Designing a minibinder against an Anaerolineaceae 2'-5' RNA ligase family protein

The chemical problem at this site was to cover a mixed surface, where aromatic and aliphatic side chains lay among charged groups and exposed loop backbone. The target was a 2'-5' RNA ligase family protein from Anaerolineaceae, and the binder was a helical protein of 66 residues. All structures and effects described here came from computational prediction, not measurement.

Target sequence: MYAIISEIDEQSGEKVNQIWQKLCEACDLGAVYTTPTPHFTWLTAEELDVEKTKLILSTLVENSPDISTHTFGLGLFSGGHPVLFLPLVKTIEMIQFHQHIWKEISPYAKDLNKYYSPEYWLPHITLAFKDINRENLACAINEIGFEKIELNVSMTSLEIAEHEDEKIWTILERFPVKN

Starting binder sequence: LDYEPFKEYMTEAELRQLMQDALDLRREKGGDITVAEFAKIAFSYGAPYRMLQALLQEYIKLVEAQ

The predicted pose of the binder on its target:
Amino acid sequence: MYAIISEIDEQSGEKVNQIWQKLCEACDLGAVYTTPTPHFTWLTAEELDVEKTKLILSTLVENSPDISTHTFGLGLFSGGHPVLFLPLVKTIEMIQFHQHIWKEISPYAKDLNKYYSPEYWLPHITLAFKDINRENLACAINEIGFEKIELNVSMTSLEIAEHEDEKIWTILERFPVKN
Amino acid sequence: LDYEPFKEYMTEAELRQLMQDALDLRREKGGDITVAEFAKIAFSYGAPYRMLQALLQEYIKLVEAQ
Repeated sequence: MYAIISEIDEQSGEKVNQIWQKLCEACDLGAVYTTPTPHFTWLTAEELDVEKTKLILSTLVENSPDISTHTFGLGLFSGGHPVLFLPLVKTIEMIQFHQHIWKEISPYAKDLNKYYSPEYWLPHITLAFKDINRENLACAINEIGFEKIELNVSMTSLEIAEHEDEKIWTILERFPVKN
Repeated sequence: LDYEPFKEYMTEAELRQLMQDALDLRREKGGDITVAEFAKIAFSYGAPYRMLQALLQEYIKLVEAQ
């Protein structure tokens, strides 16, 4: 499985890390550490032409818009495997850049996850996943649900991530955004 | 044990002890430890969050070599 992700500015990343560590120490929520450093995701696919994707991303990052947005509050993807997250507000720039990435990468991908398509995409920064249960979800809400979490988030990179085994995501390539 | 990626953040002795503490906890539990349990061990050695994934990968390699 592959993902196209962006890392976020240092200040926002540090705040997300403070939340990650608080949830780990207080609530035994640590599965998030199997994912890359604080990030958000543009696209996931089961199969990807990695070499063609590298070329596309290297070109995109040279002319990328300044992707800046904000978050406020908490989100939960409900179900048998809940995900706790910080939702990102979709700006016009984010919508357009996401549509562009999707269009450029789709010919070189197979089994694209429809929940990352332009129709369904809800951009977010994951706080906890996989190891959530009823008790530690309640713990998480008590720890951070009364904190006013508002971040100004800027994209700092485009990256290709791979999930070769069930346990760890790895970064195959990183393209820093130019100022 | 590949120490080079961690040399800016801890000594080799600290890395070896970190990994041994994780392996000891795994042995005491009679099975795999959780990622949260590993992360707490790493925090006790002052590991910065950016190193957690790399530390976890190294631990997994040690477990698989057993």

At the start, the binder's second helix lay against the target's Gln21 to Thr34 stretch. Its third helix ran from the target's Asn17, past the loop around Thr35, to Ile168. Each step made one or two swaps in the best design so far and was compared with it.

Step 1. Swapped into the starting design, K40R and L52M barely altered predicted binding. On the binder's second helix, Arg40 kept lysine's salt bridge to the target's Asp28 and added a hydrogen bond to the Cys24 backbone. On the third, Met52 rested against the target's Tyr33 as leucine had. Both swaps preserved the basic chemistry, and neither was kept.

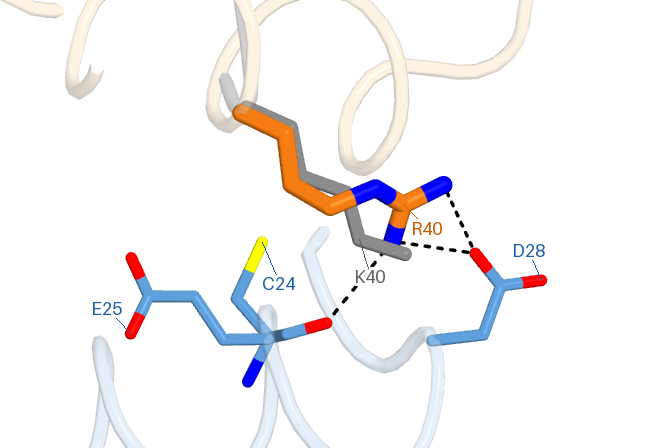
K40R near the target's Cys24, Glu25 and Asp28, with the old side chain gray, the new one orange and target residues blue. Dashes in these pictures mark polar contacts in a single prediction; only those that persist from model to model count as bonds in the text.

Step 2. Introducing A36L and Q57E sharply lowered predicted binding. The binder's Ala36 had touched the target's Asp28, and Gln57 had touched Ile168, but the variant could not be placed reliably. Leucine may have crowded the Asp28 loop, or a charge may have been unwelcome beside Ile168. The pair was dropped with the cause unresolved.

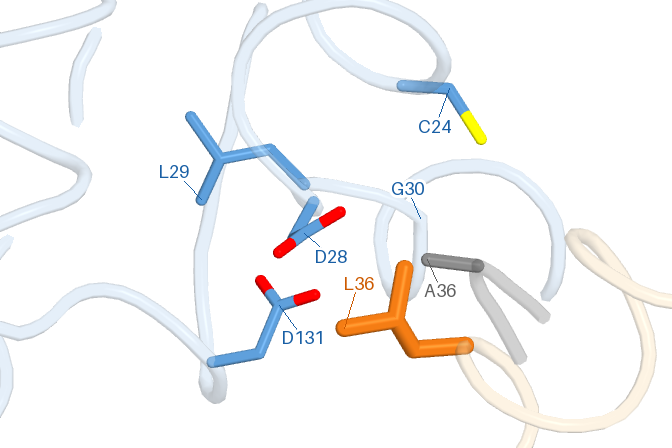
A36L beside the target's Asp28, Leu29 and Gly30.

Step 3. The V35P mutant looked like an improvement in the prediction and became the best design so far. The binder's Val35 had touched the target's Gly30, Ala31 and Thr34, and proline kept the last two. Elsewhere, the binder's Arg50 gained packing on the target's Thr37, and Gln53 on Thr34 and Thr35. Proline often suits the start of a helix, and its compact, rigid ring may have helped seat the binder.

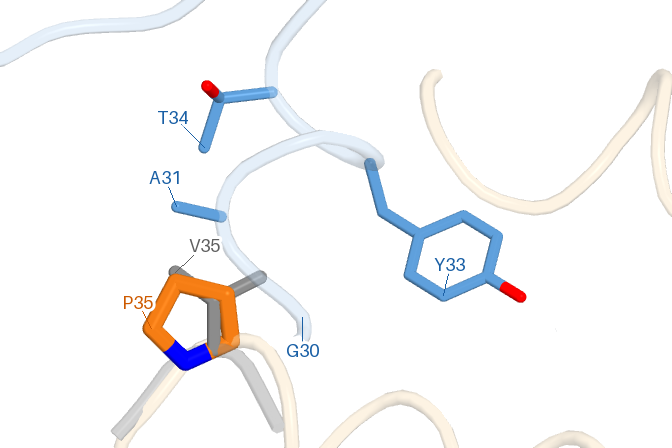
V35P beside the target's Gly30, Ala31 and Thr34.

Step 4. The Q53Y variant lost much of its predicted affinity and was discarded. From the third helix, the binder's Gln53 had hydrogen-bonded to the backbone of the target's Thr34, Thr35 and Trp169 while packing against Ile168. With tyrosine, no reliable arrangement emerged. The large ring was probably too bulky for the space between these loops.

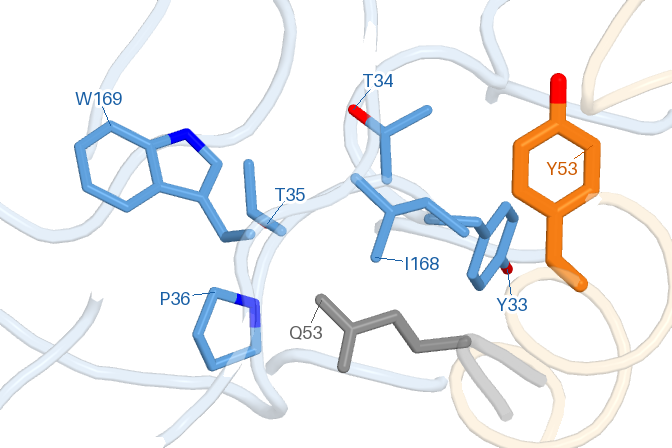
Q53Y laid onto the earlier design's pose, among the target's Thr34, Thr35, Ile168 and Trp169.

Step 5. I60Y had little effect on predicted binding and was not kept. The binder's Ile60 had lain against the target's Ile168, whereas tyrosine lay against Lys167. The binder's Glu64 lost its salt bridge to that lysine, and Gln53 lost some of its hold on the target's Thr34 and Thr35. The new packing may have offset these losses.

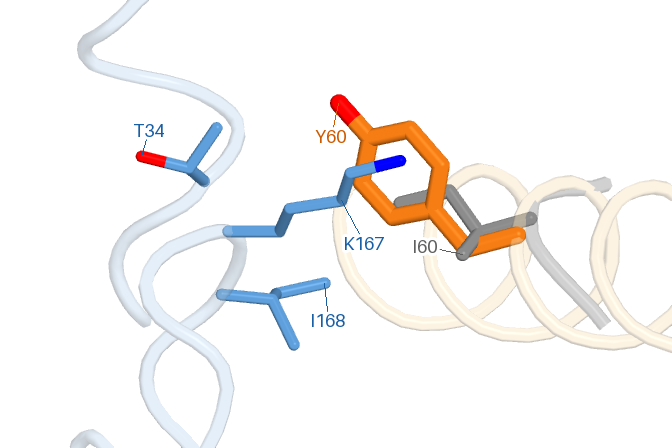
I60Y near the target's Lys167 and Ile168.

Step 6. For the modelled complex, P35L with K40R was a strongly affinity-reducing change and was dropped. The binder's Leu35 touched the target's Gly30 as well as Ala31 and Thr34, and Arg40 kept the Asp28 salt bridge. Farther away, the binder's Arg50 lost the target's Glu7 and Thr37, and Tyr49 lost Glu14. Arginine had been tolerated in step 1, so suspicion fell on replacing proline, although that swap was not tested alone.

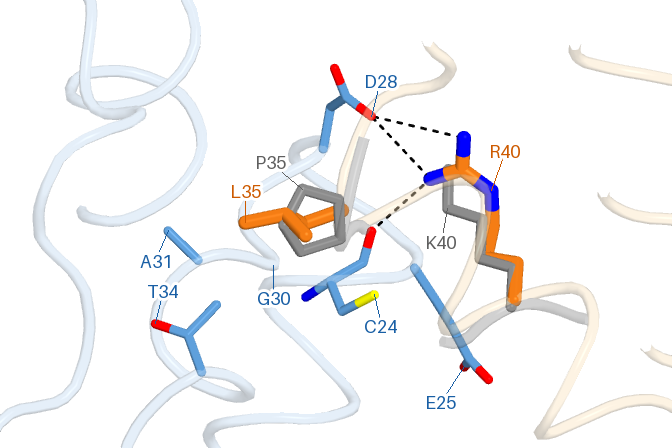
P35L and K40R with the target's Cys24, Asp28, Ala31 and Thr34.

Step 7. Swapped into the best design so far, F43K severely impaired predicted binding and was discarded. The binder's Phe43, on the second helix, had covered the target's Gln21, Cys24, Glu25 and Tyr33. Lysine only grazed Glu25, and the binder's Gln53 also lost contacts. A flexible, charged chain apparently could not replace the broad ring, even with an acid nearby.

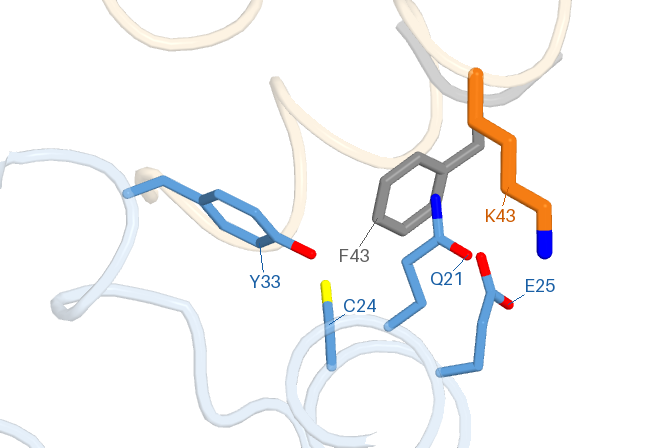
F43K facing the target's Gln21, Cys24, Glu25 and Tyr33.

Step 8. Introducing K40M and Q53H lowered predicted binding substantially, and neither was kept. The binder's Met40 packed against the target's Cys24 and Glu25 but could not form the Asp28 salt bridge. His53 kept the backbone hydrogen bond to the target's Trp169 and lost those to Thr34 and Thr35. The binder's Tyr49 and Arg50 shed contacts too. The missing charge, the new ring or both could have been responsible.

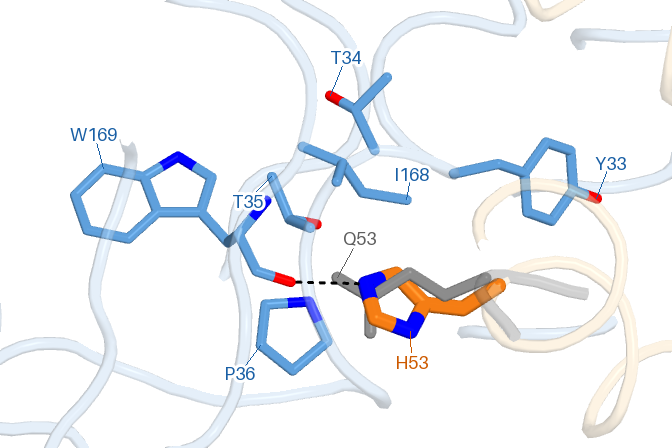
Q53H among the target's Thr34, Thr35, Pro36 and Trp169.

Step 9. The Q53L mutant looked like a wash in the prediction, so glutamine stayed. Leucine gave up all the side chain's hydrogen bonding but still packed against the target's Thr34, Thr35 and Ile168. Read with steps 4 and 8, this suggested that size and shape mattered more than hydrogen bonds at binder position 53.

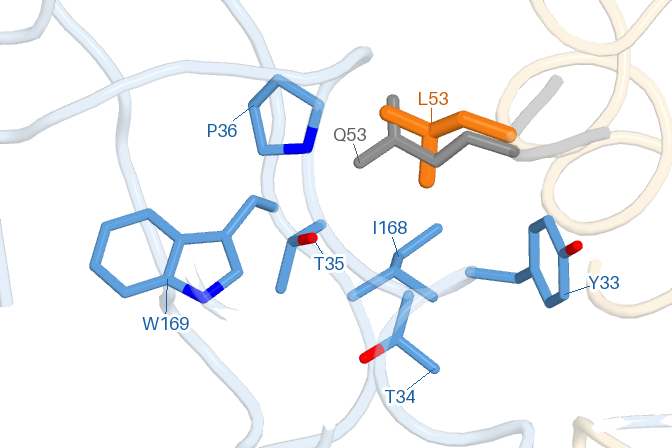
Q53L among the target's Thr34, Thr35 and Ile168.

Step 10. The variant carrying Y49F and L52F lost predicted affinity and was set aside. The binder's Phe49 kept tyrosine's contacts with the target's Glu14, Asn17 and Pro38, trading Gly13 for Thr37, while Phe52 stayed on Tyr33. The binder's Arg50 lost the target's Glu7 and Thr37. Either the missing hydroxyl or the extra bulk could have shifted the third helix.

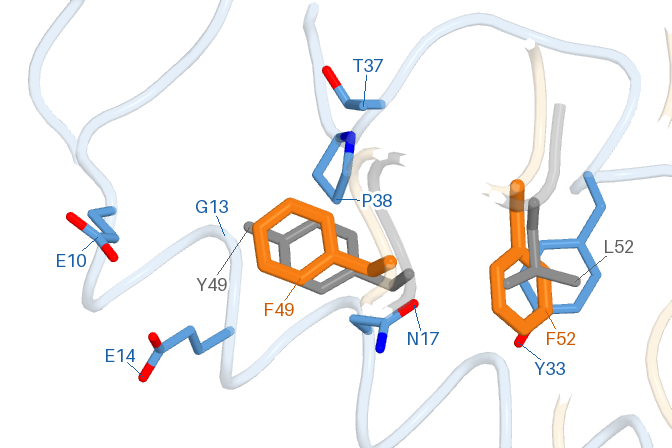
Y49F and L52F with the target's Glu14, Asn17, Tyr33 and Pro38.

Step 11. Y49P improved predicted binding and was carried forward. The binder's Tyr49 had reached the target's Gly13, Glu14, Asn17 and Pro38, whereas proline touched only Asn17. The binder's Arg50 again lost its partners, so the contacts did not explain the gain. Proline may instead have stabilized the beginning of the third helix.

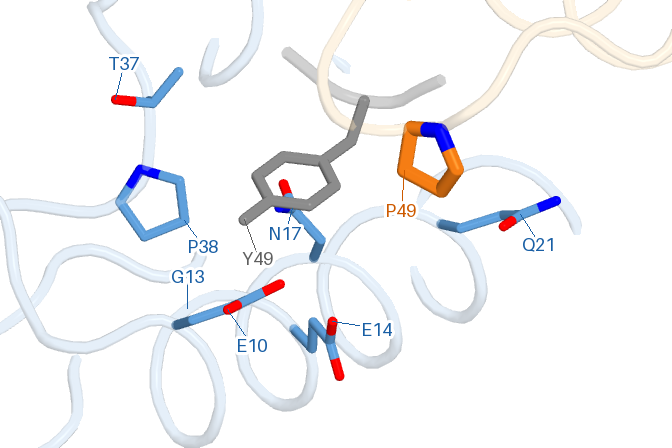
Y49P near the target's Glu14, Asn17 and Pro38.

Step 12. In the modelled complex, Q57S was a roughly affinity-neutral change and was not kept. The binder's Gln57 had packed against the target's Ile168, which the shorter serine hardly reached. That contact seemed to contribute little.

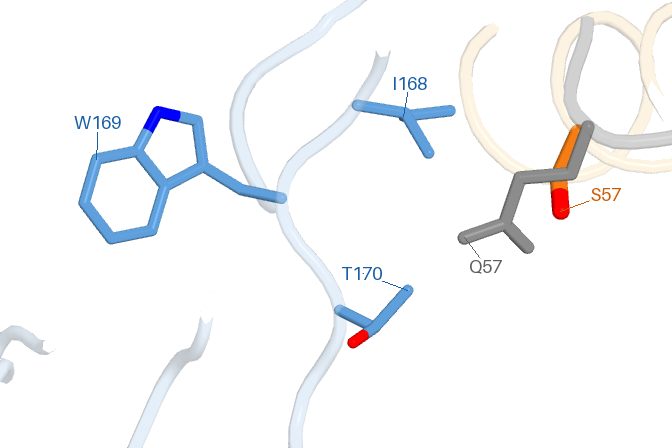
Q57S near the target's Ile168, Trp169 and Thr170.

Step 13. Swapped into the best design so far, P35S and L56I impaired predicted binding and were dropped. The binder's Ser35 touched the target's Gly30 in place of Ala31 and Thr34. Ile56 kept leucine's contacts with the target's Tyr33 and Ile168 but lost Thr34. Both swaps thus withdrew packing from the same threonine, and their effects could not be separated.

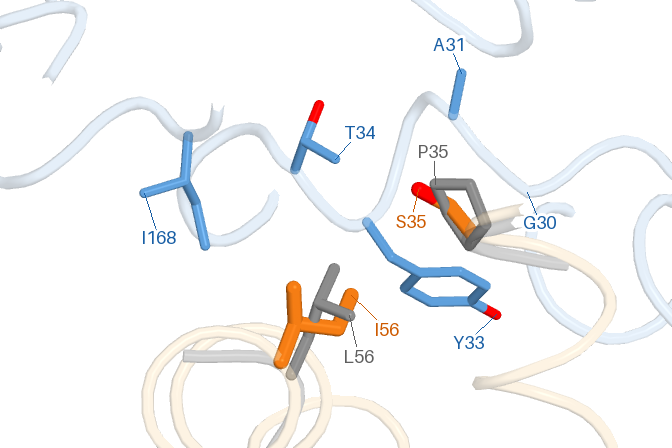
P35S and L56I with the target's Gly30, Tyr33, Thr34 and Ile168.

Step 14. Introducing F43L greatly lowered predicted binding, so phenylalanine stayed. Leucine still touched the target's Gln21 and Glu25 but no longer reached Cys24 or Tyr33. Together with step 7, this implied that binder position 43 needed the breadth of a ring, and that hydrophobicity alone was insufficient.

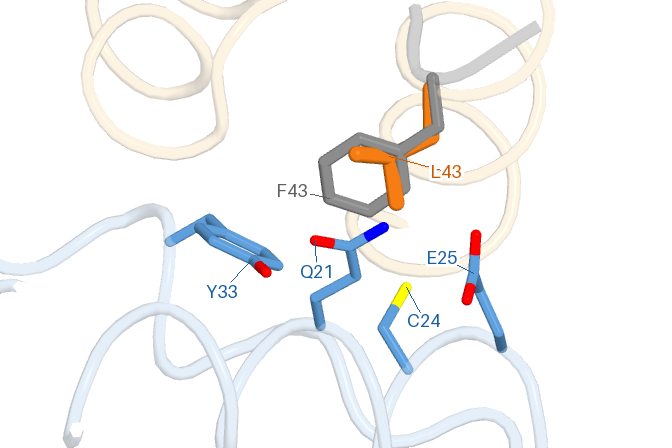
F43L facing the target's Gln21, Cys24, Glu25 and Tyr33.

Step 15. The F43L and P49E double mutant looked like a large setback in the prediction and was discarded. The binder's Leu43 again missed the target's Cys24 and Tyr33, while Glu49 added Gln21 to proline's contact with Asn17. Since F43L had been very costly alone, this showed only that glutamate did not rescue it.

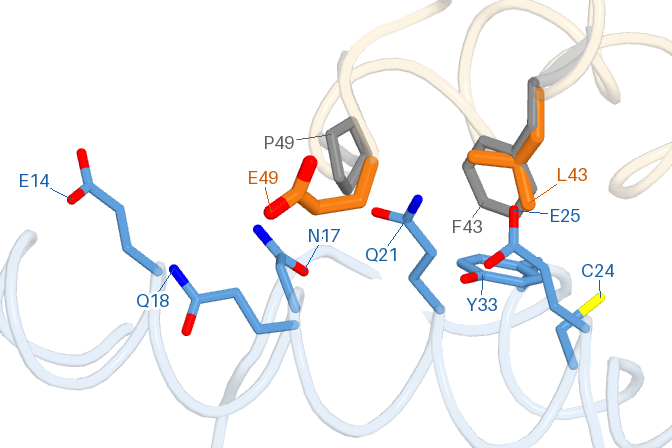
F43L and P49E with the target's Asn17, Gln21, Cys24 and Tyr33.

Step 16. The variant carrying L52V and L56R gained predicted affinity, and both swaps were kept. The binder's smaller Val52 still touched the target's Tyr33. Arg56 exchanged leucine's packing on the target's Tyr33, Thr34 and Ile168 for a hydrogen bond to the Lys167 backbone. The binder's Gln53 shifted its packing from the target's Thr35 and Ile168 to Tyr33 and Thr37, and Phe43 lost Tyr33. The third helix may have settled into a better fit, but neither swap could be credited alone.

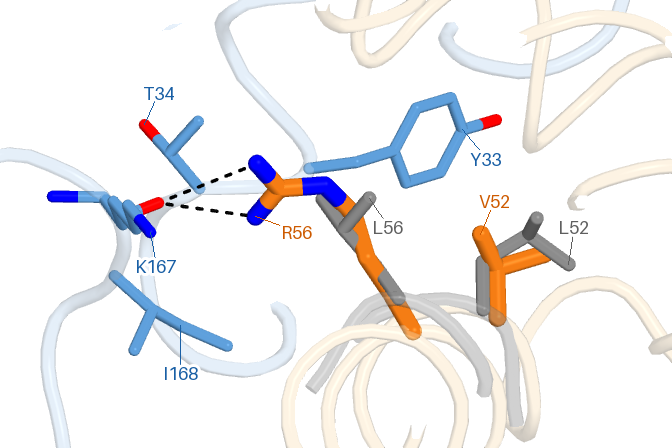
L52V and L56R with the target's Tyr33, Thr34, Lys167 and Ile168.

The best design overall combined V35P, Y49P, L52V and L56R. It was predicted to bind far better than the start, with a confidently modelled interface.

Final binder sequence: LDYEPFKEYMTEAELRQLMQDALDLRREKGGDITPAEFAKIAFSYGAPPRMVQALRQEYIKLVEAQ

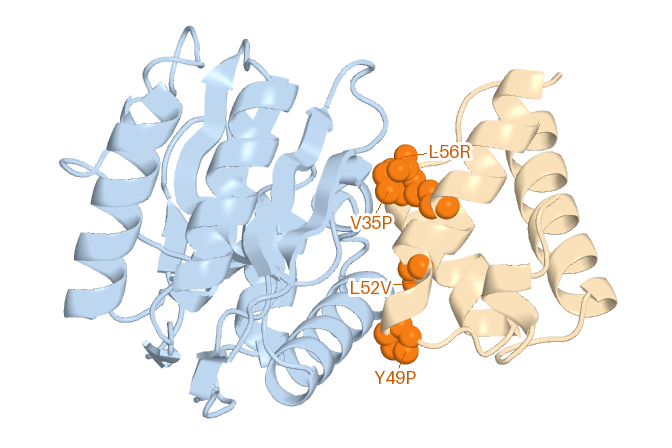
The final complex, with the target pale blue, the binder pale orange and side chains differing from the start as orange spheres.

For this target, the predictions favored phenylalanine at binder position 43, spread over the target's Gln21, Cys24 and Glu25, and prolines at 35 and 49, against Ala31/Thr34 and Asn17 respectively. Position 53 suited a medium, non-aromatic side chain against the target's Tyr33 to Thr37 stretch. Valine at 52, on the target's Tyr33, was favored jointly with arginine at 56, bonded to the Lys167 backbone. Less firmly, the predictions supported a small residue at 36 and a positive one at 40, both facing the target's Asp28, while 57 and 60 tolerated the single swaps tried. They argued against lysine or leucine at 43 and tyrosine at 53 and, from paired swaps only, against giving up the proline at 35.